Side-chain changes in an antibody Fv against deacetoxycephalosporin C synthase

The starting design was an antibody Fv, modelled with loops from both its heavy chain (HC) and light chain (LC) resting on the Fe2OG dioxygenase domain of deacetoxycephalosporin C synthase from Amycolatopsis lactamdurans. All structures and changes in binding described here were computed, and none was checked by measurement.

Target sequence: DCEPLLRLRYFPEVPEDRVAEEQPLRMAPHYDLSIVTLIHQTPCANGFVSLQVEVDGSYVDIPAQPGAVLVFCGAVATLVADGAIKAPKHHVAAPGADKRVGSSRTSSVFFLRP

Starting design: VH: EVQLVESGGGLVQPGGSLRLSCAASGFTVEYYKMHWVRQAPGKGLEWVGWIDINDGDTDYADSVKGRFTISADTSKNTAYLQMNSLRAEDTAVYYCAREYFGLDYWGQGTLVTVSS VL: DIQMTQSPSSLSASVGDRVTITCRASQDNPFDFAWYQQKPGKAPKLLIYSDNKLQSGVPSRFSGSGSGTDFTLTISSLQPEDFATYYCQQDYLYRYTFGQGTKVEIK

This is the structural model for those sequences.
């Protein structure tokens, strides 16, 4: 049996006082405790890409695309597959001063949970 | 520069309560898992628990669950450990730590002594 | 929760020696594994994250290896500043466990 969760998030334009932070983030690096996670996101008007996924020790941008739904495997999928499928770490980055204006975005996240 | 400073440690009687603070600078606590890890005198490290403020989630080691509560105040950029029903085995240096990949920044710790 | 067994519990070594410390998890760990160094009176310091990734600012003589149940920290050429206690740590569904520690002492 599955227990779905839909989470709607709004990320407002990054305030001016946060641009001096080292490694500014809107959501910490994590893996999901789901079987699978589906994400639809809106792009920032200024082109900044907040959603990034960890690949081999580096974060890679996942830009919003119209009509596209991103699919992540969660930790439960990792356990069912005896580690053959990794739950990717991901985070939501915050821009610096040059991309602060126009940085608001939204996401709709559907968690398929056991 | 990232810094974490714990405070609030001290001497307390068994059954008593104490609240520890972890003041952060150089990053926003809301967006990281913030951990408490303790070390009894002459012993190894023991994970106590964490808070993910953004999702409103916490988790705790079985040894402290039901007695300890982790919280945060985002306006002060500070995490807290509320310790209730303290026991002698809770005597330790308590560290706070930020999780990025691994626990990459630690405070210097604050000592809690539970003794009559 | 997964038990972590470090071995050895202590060792004596000379400057220049190759040192190997192992940790065994009580069951497979498909999630994160890390190593920490702690000197007396100091907070722990992250050395290795995600099994084998070197933390920024950590000397390249430190390396991590292993997967599943068996993980190893290696110091290729021990330096005077490396005499410390080392802890492994694992993450299993966001529940965290440290090994009991390995004290590395000067011979």
């Amino acid at each position: 049996d599955c227990e779905p969760l839909l989470r709607l998030r709004y990320f407002p334009e990054v305030p001016e006082d946060r641009v001096a932070e080292e490694q500014p983030l809107r959501m910490a690096p994590h893996y999901d405790l789901s079987i699978v996670t589906l994400i639809h996101q809106t792009p920032c008007a200024n082109g900044f890409v907040s959603l990034q996924v960890e690949v081999d020790g580096s974060y890679v941008d996942i830009p919003a695309q119209p009509g596209a739904v991103l699919v992540f495997c969660g930790a439960v999928a990792t356990l069912v597959a005896d580690g053959a499928i990794k739950a990717p770490k991901h985070h939501v980055a915050a821009p610096g001063a040059d991309k602060r204006v126009g940085s608001s975005r939204t996401s709709s996240v559907f968690f398929l949970r056991p | 520069e990232v810094q974490l400073v714990e405070s609030g440690g001290g001497l307390v009687q068994p059954g008593g309560s104490l609240r520890l603070s972890c003041a952060a600078s150089g990053f926003t606590v809301e967006y990281y898992k913030m951990h408490w890890v303790r070390q009894a005198p002459g012993k190894g490290l023991e994970w106590v628990g964490w808070i993910d403020i953004n999702d409103g989630d916490t988790d705790y080691a079985d040894s402290v669950k039901g007695r300890f509560t982790i919280s945060a105040d985002t306006s002060k950029n500070t995490a807290y450990l509320q310790m209730n029903s303290l026991r002698a085995e809770d005597t330790a240096v308590y560290y706070c730590a930020r999780e990025y990949f691994g626990l990459d920044y630690w405070g210097q710790g604050t000592l809690v002594t539970v003794s009559s | 929760d997964i038990q972590m067994t470090q071995s050895p519990s202590s060792l004596s070594a000379s400057v220049g020696d190759r040192v190997t410390i192992t940790c065994r998890a009580s069951q497979d760990n498909p999630f994160d594994f890390a190593w920490y160094q702690q000197k007396p009176g100091k907070a722990p310091k992250l050395l290795i994250y995600s099994d084998n990734k070197l933390q920024s600012g950590v000397p390249s003589r430190f390396s991590g290896s292993g997967s599943g149940t068996d993980f190893t920290l290696t110091i290729s050429s021990l330096q005077p500043e490396d005499f410390a206690t080392y802890y492994c740590q694992q993450d299993y569904l966001y529940r965290y466990t440290f090994g009991q520690g390995t004290k590395v002492e000067i011979k």

Numbering runs sequentially along each chain; binder residues carry HC or LC, and unprefixed residues belong to the target. CDR-H1 lay along the loop around Leu25, CDR-H2 reached Arg7 and Arg9, and CDR-H3 touched Pro29 and Tyr59. CDR-L1 and CDR-L3 gathered around Tyr31 and the helical residues Ala75, Thr78 and Leu79, while LC Asp32 formed a salt bridge with Lys89.

1. Tryptophan in place of HC Asn54, in CDR-H2, left predicted affinity about the same. The asparagine had only grazed Arg9, Arg26 and Met27. The tryptophan packed against Arg9, Phe11 and Met27, and its backbone hydrogen-bonded to Arg9. This extra contact brought no evident benefit, and the starting design remained the running best.

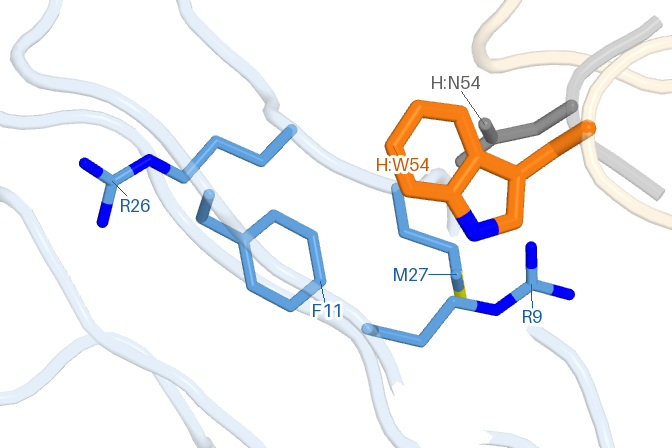
Tryptophan in place of HC Asn54 near Arg9, Phe11, Arg26 and Met27, with the old side chain gray, the new one orange and target residues blue. These views use one predicted model apiece and draw its polar contacts as dashes; the description keeps to bonds found in a majority of the models.

2. With alanine in place of HC Thr28, in CDR-H1, predicted affinity was essentially unchanged. Threonine had hydrogen-bonded to Glu21, whereas alanine, lacking a hydroxyl, merely brushed Glu21 and Arg18. The bond apparently contributed little, as is common where water can substitute. The threonine stayed.

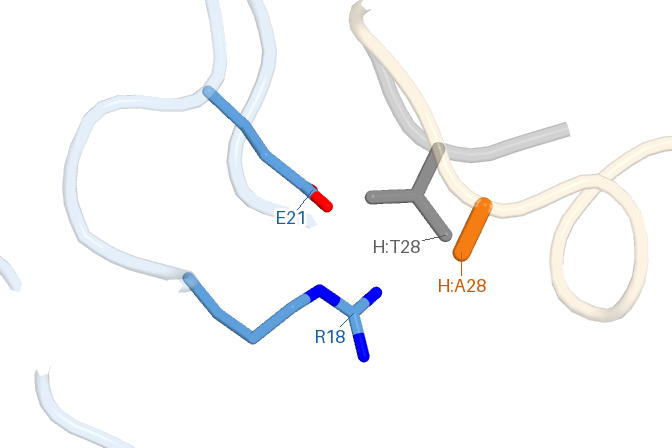
Alanine in place of HC Thr28, with Arg18 and Glu21.

3. Tyrosine in place of HC Asn54, together with tryptophan in place of LC Leu93, gave a far poorer predicted binder. The leucine, in CDR-L3, had packed on Leu79 and hydrogen-bonded through its backbone to Tyr31. The variant could not be placed reliably on the target. Since HC position 54 had already accepted a large ring, crowding at LC position 93 was a plausible cause, but neither change was tested alone. Both were dropped.

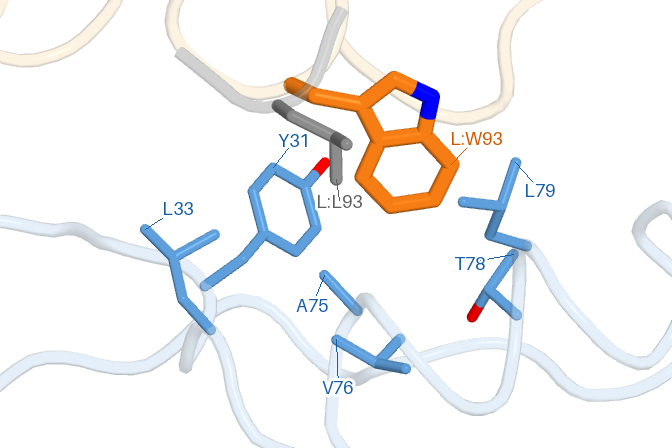
Tryptophan in place of LC Leu93, with Tyr31, Leu33, Ala75, Thr78 and Leu79.

4. Tryptophan in place of both HC Tyr31 and HC Asp55 produced a comparable predicted binder. In CDR-H1, the new ring kept the packing on Leu25 and Arg26 and exchanged Arg18 for Met27, and the backbone bond to Ala28 survived. In CDR-H2, salt bridges to Arg7 and Arg9 gave way to packing on Arg7 and Met27 and a backbone bond to Arg7, which also paired with HC Asp57. Gains and losses may have cancelled, and neither change was kept.

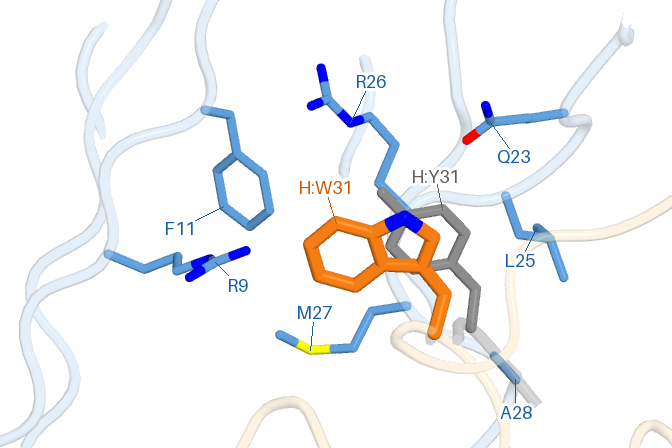
Tryptophan in place of HC Tyr31, with Leu25, Arg26, Met27 and Ala28.

5. When asparagine in place of HC Lys33 was combined with leucine in place of HC Tyr100, predicted affinity fell sharply. The lysine, in CDR-H1, had made no lasting contact, while the tyrosine, in CDR-H3, had rested on Gln23 and Pro29. No dependable bound arrangement emerged, so the loss could not be traced to either change. The starting design stood.

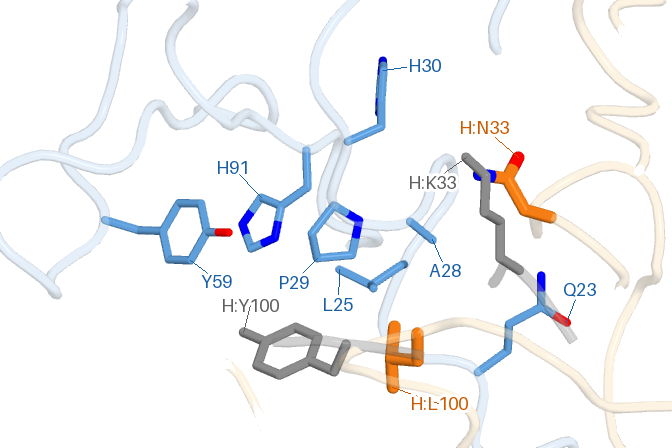
Asparagine in place of HC Lys33 and leucine in place of HC Tyr100, with Gln23, Leu25, Pro29 and Tyr59.

6. Glutamate in place of LC Asp91, in CDR-L3, raised predicted affinity. Both acids hydrogen-bonded to Tyr31 and packed against it, so the contacts alone did not explain the gain. The extra methylene may have let the carboxylate meet the tyrosine with less strain. This variant became the running best.

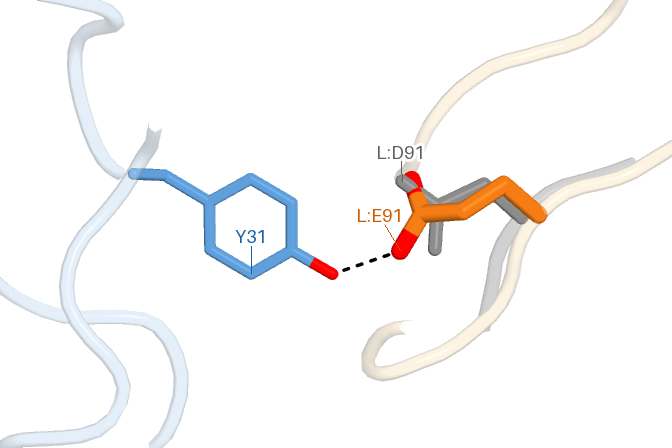
Glutamate in place of LC Asp91, with Tyr31.

7. Glycine in place of LC Pro30 and alanine in place of LC Phe31 made a much poorer predicted binder. In CDR-L1, the proline had lain against Thr78, and the phenyl ring against Tyr31, Ala75, Thr78 and Leu79. The variant found no convincing position on the target. Stripping nonpolar surface from this patch and loosening the loop could each have contributed, and both changes were discarded.

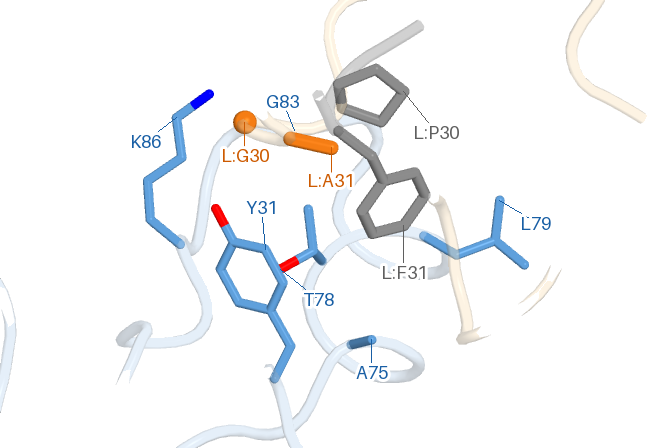
Glycine in place of LC Pro30 and alanine in place of LC Phe31, with Tyr31, Ala75, Thr78 and Leu79.

8. Predicted affinity held level with leucine in place of HC Gly26 and methionine in place of LC Leu93. The new CDR-H1 leucine, like the glycine, only skimmed Glu21 and Glu22, although HC Tyr105 gained a hydrogen bond to Glu22. The methionine preserved the backbone bond to Tyr31 and extended the packing from Leu79 to Leu33 and Ala75. A flexible nonpolar chain thus seemed to fit there, but the pair was not retained.

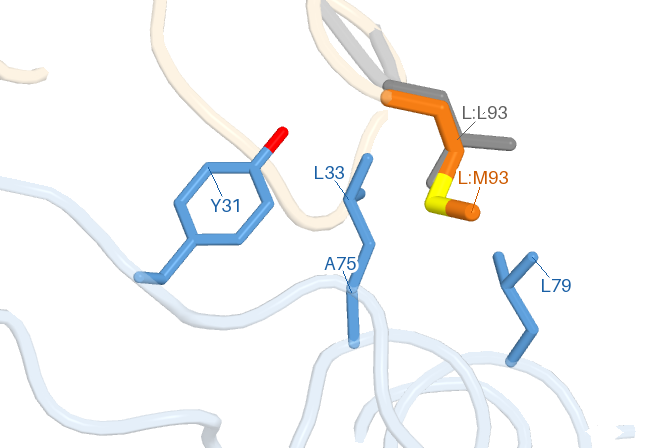
Methionine in place of LC Leu93, with Tyr31, Leu33, Ala75 and Leu79.

9. Arginine in place of HC Phe101, in CDR-H3, made no appreciable difference to predicted affinity. The phenylalanine had packed on Pro29, Glu54, Tyr59 and Lys89, whereas the arginine found no steady partner. That packing was apparently dispensable, though the running best kept its phenylalanine.

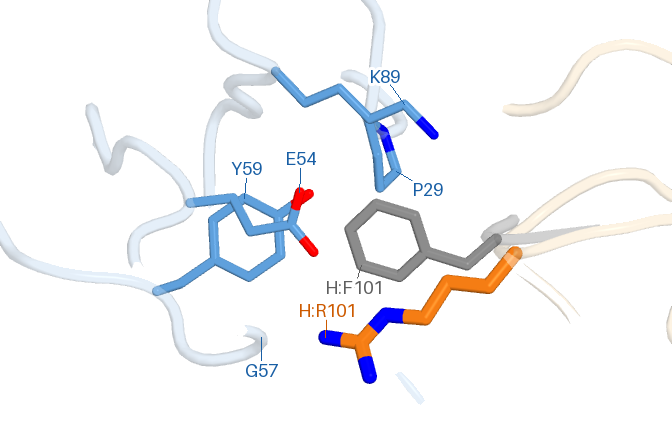
Arginine in place of HC Phe101, with Pro29, Glu54, Gly57, Tyr59 and Lys89.

10. Isoleucine in place of HC Tyr100 yielded a similar predicted binder. It still packed on Leu25 and Pro29 but no longer reached Gln23, and HC Tyr32 lost its hydrogen bond to the Gln23 backbone. An aromatic ring therefore seemed unnecessary here, which cautioned against blaming the leucine alone in trial 5. The change was not adopted.

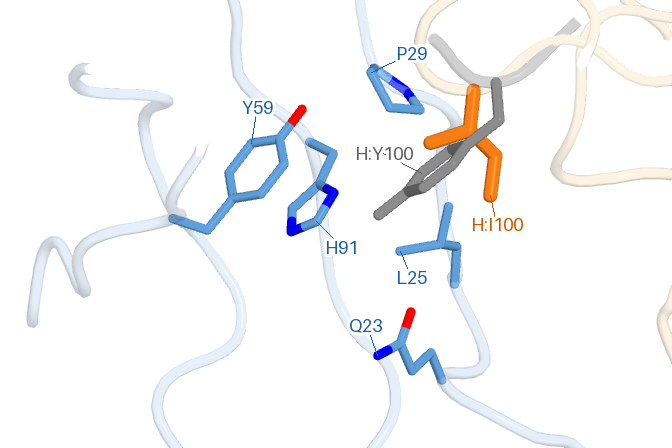
Isoleucine in place of HC Tyr100, with Gln23, Leu25 and Pro29.

11. With arginine in place of HC Tyr32 and tryptophan in place of HC Lys33, predicted affinity rose. The arginine kept the tyrosine's bond to the Gln23 backbone and its packing on Leu25, but left Ala28. The tryptophan lightly touched Ala28 and Pro29, where the lysine had held nothing. HC Tyr100 gained a hydrogen bond to Gln23, while HC Tyr31 lost its backbone bond to Ala28. A positive charge may have suited the nearby Glu21 and Glu22, but this trial could not divide the credit. Both changes entered the running best.

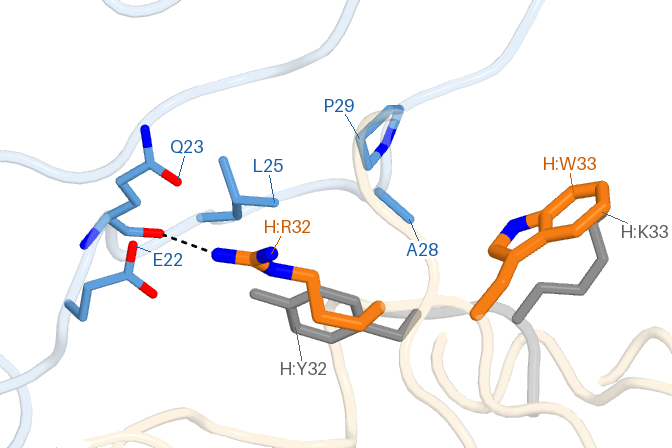
Arginine in place of HC Tyr32 and tryptophan in place of HC Lys33, with Glu22, Gln23, Leu25, Ala28 and Pro29.

12. Arginine in place of HC Phe101, tried on this new background, gave a better predicted binder. The phenylalanine had been lying against Glu54, Gly57, Ser58 and Tyr59. The arginine stayed on Tyr59 and hydrogen-bonded to the Gly57 backbone, although HC Tyr100 lost its bond to Gln23. The contrast with trial 9 suggested that the CDR-H1 changes had repositioned CDR-H3, bringing a partner within the guanidinium's reach. The arginine was carried forward.

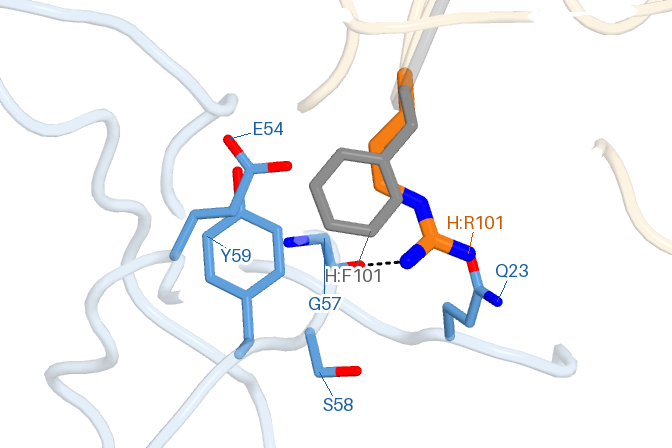
Arginine in place of HC Phe101, with Glu54, Gly57, Ser58 and Tyr59.

13. Aspartate in place of HC Asn54 lowered predicted affinity greatly. The asparagine had only brushed Arg9 and Arg26, and the variant had no trustworthy placement. An acid might have been expected to suit those arginines, so the contacts offered no explanation. Repulsion from the neighbouring HC Asp55 and HC Asp57 was one possibility. The asparagine was retained.

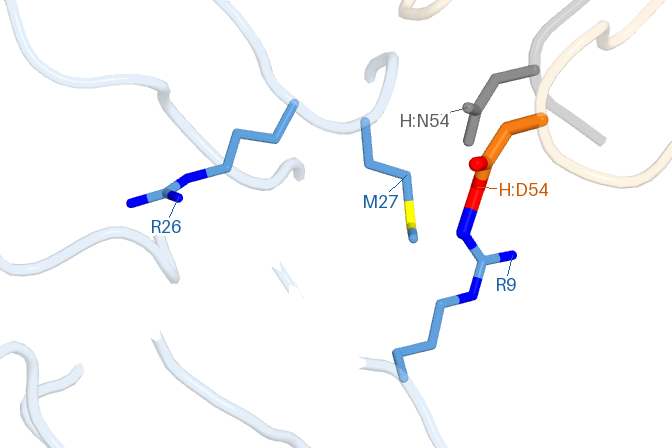
Aspartate in place of HC Asn54, with Arg9, Arg26 and Met27.

14. With tyrosine back in place of HC Arg32, predicted affinity was far lower. Locally, the tyrosine made the same contacts with Gln23 and Leu25. Elsewhere, HC Thr28 bonded to Arg18, HC Tyr31 to the Ala28 backbone and HC Asp55 to Arg7, but HC Tyr100 left Tyr59 and His91, and HC Arg101 lost its bond to Gly57. This single reversal showed that HC Arg32 mattered on this background, perhaps by supporting the seating of CDR-H3. It stayed in the running best.

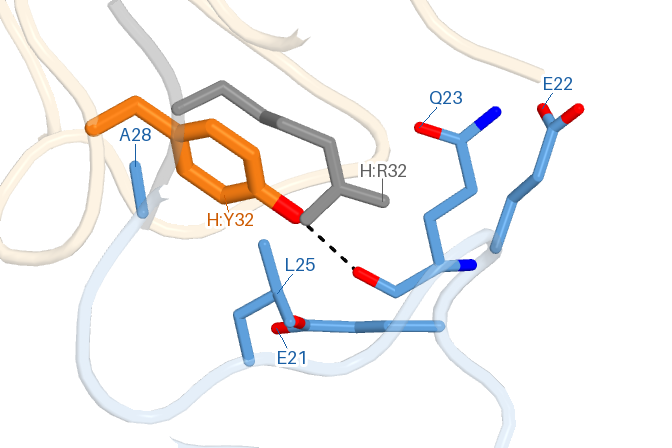
Tyrosine in place of HC Arg32, with Glu21, Glu22, Gln23, Leu25 and Ala28.

15. Valine in place of HC Ile53, in CDR-H2, left predicted affinity much as it was. Neither residue made steady contact with the target, and the loop apparently tolerated one carbon fewer. The running best was unchanged.

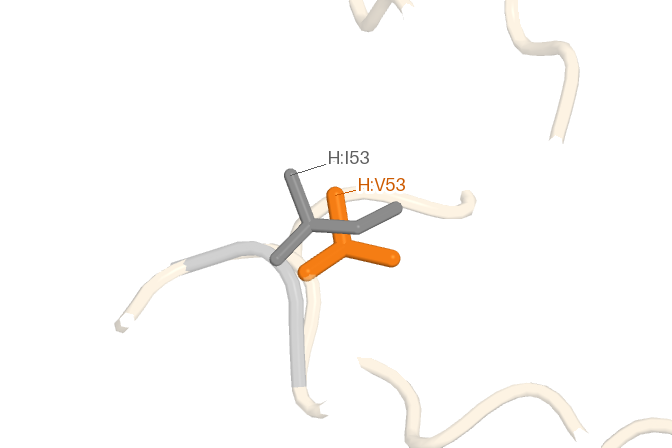
Valine in place of HC Ile53, with no target residue near enough to be drawn.

16. Predicted affinity was higher with arginine in place of HC Glu30 and asparagine in place of LC Lys53. Neither residue at HC position 30, in CDR-H1, held the target. In CDR-L2, the asparagine kept the packing on Gly57 but gave up the lysine's packing and salt bridge with Asp56. New hydrogen bonds joined the backbones of HC Gly26 and Glu22, HC Thr28 to Arg18, and LC Ser50 to Glu54. The benefit may therefore have been indirect, and could not be assigned to either change. Both were kept.

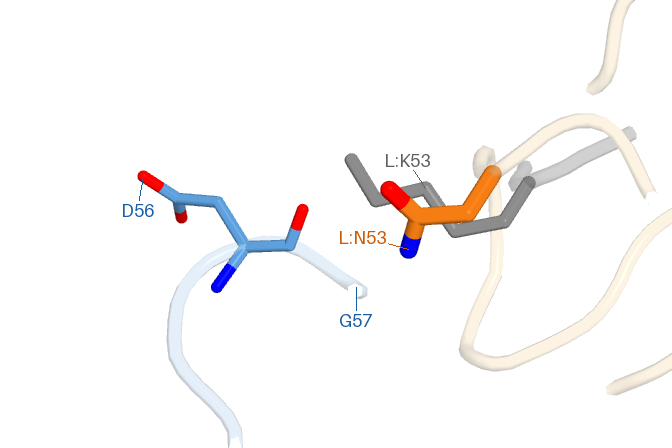
Asparagine in place of LC Lys53, with Asp56 and Gly57.

17. Tryptophan in place of LC Tyr92, in CDR-L3, gave a roughly equivalent predicted binder. Either ring packed on Leu79, and the larger one found no further partner. The tyrosine remained.

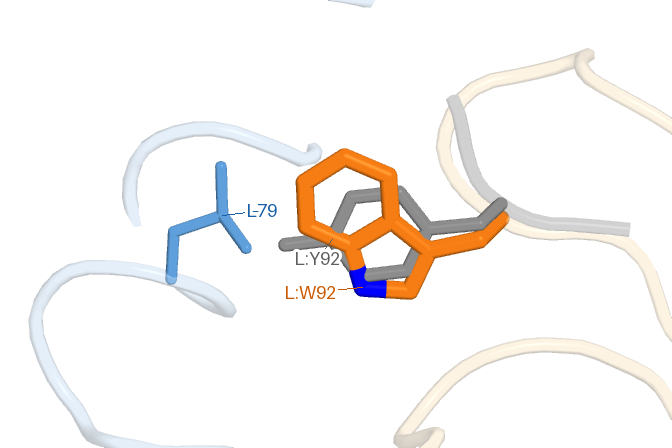
Tryptophan in place of LC Tyr92, with Leu79.

The best design overall came from trial 16 and was a far better predicted binder than the start, with a confidently modelled interface. It carried HC Arg30, HC Arg32, HC Trp33, HC Arg101, LC Asn53 and LC Glu91.

Final design: VH: EVQLVESGGGLVQPGGSLRLSCAASGFTVRYRWMHWVRQAPGKGLEWVGWIDINDGDTDYADSVKGRFTISADTSKNTAYLQMNSLRAEDTAVYYCAREYRGLDYWGQGTLVTVSS VL: DIQMTQSPSSLSASVGDRVTITCRASQDNPFDFAWYQQKPGKAPKLLIYSDNNLQSGVPSRFSGSGSGTDFTLTISSLQPEDFATYYCQQEYLYRYTFGQGTKVEIK

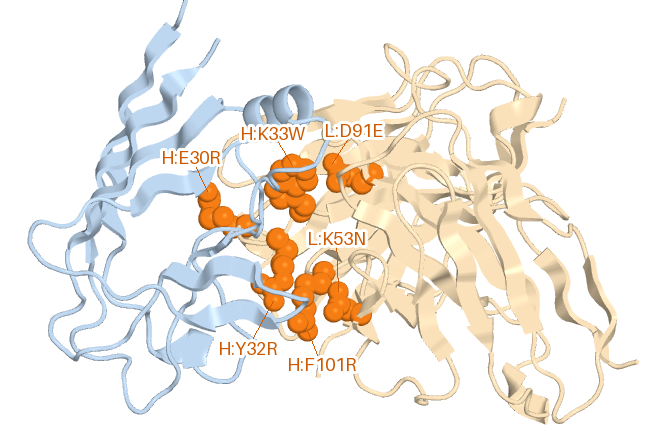
The final complex, with the target pale blue, the binder pale orange and side chains that differ from the start as orange spheres.

Around Tyr31 and Leu79, the predictions favored a closely fitted LC: glutamate at LC position 91, the LC Pro30 and LC Phe31 pair, a leucine-sized nonpolar chain at LC position 93 and a ring at LC position 92. LC Tyr94 also held Tyr31, though it was never varied. On the HC, they favored arginine at position 32, tested alongside HC Trp33; in the final model it joined HC Arg98 in salt bridges to Glu22. With that pair present, they preferred arginine at HC position 101, bonded to the Gly57 backbone, while HC Tyr100 spanned Leu25, Pro29, Tyr59 and His91. HC Arg30 and LC Asn53 were favored as a pair.

The predictions argued against aspartate at HC position 54, against restoring tyrosine at HC position 32, and against trimming LC positions 30 and 31 together. They also disfavored the paired changes of trials 3 and 5, leaving tryptophan at LC position 93 suspect but unproven as a cause. Larger rings in CDR-H2 added contacts without improving predicted affinity.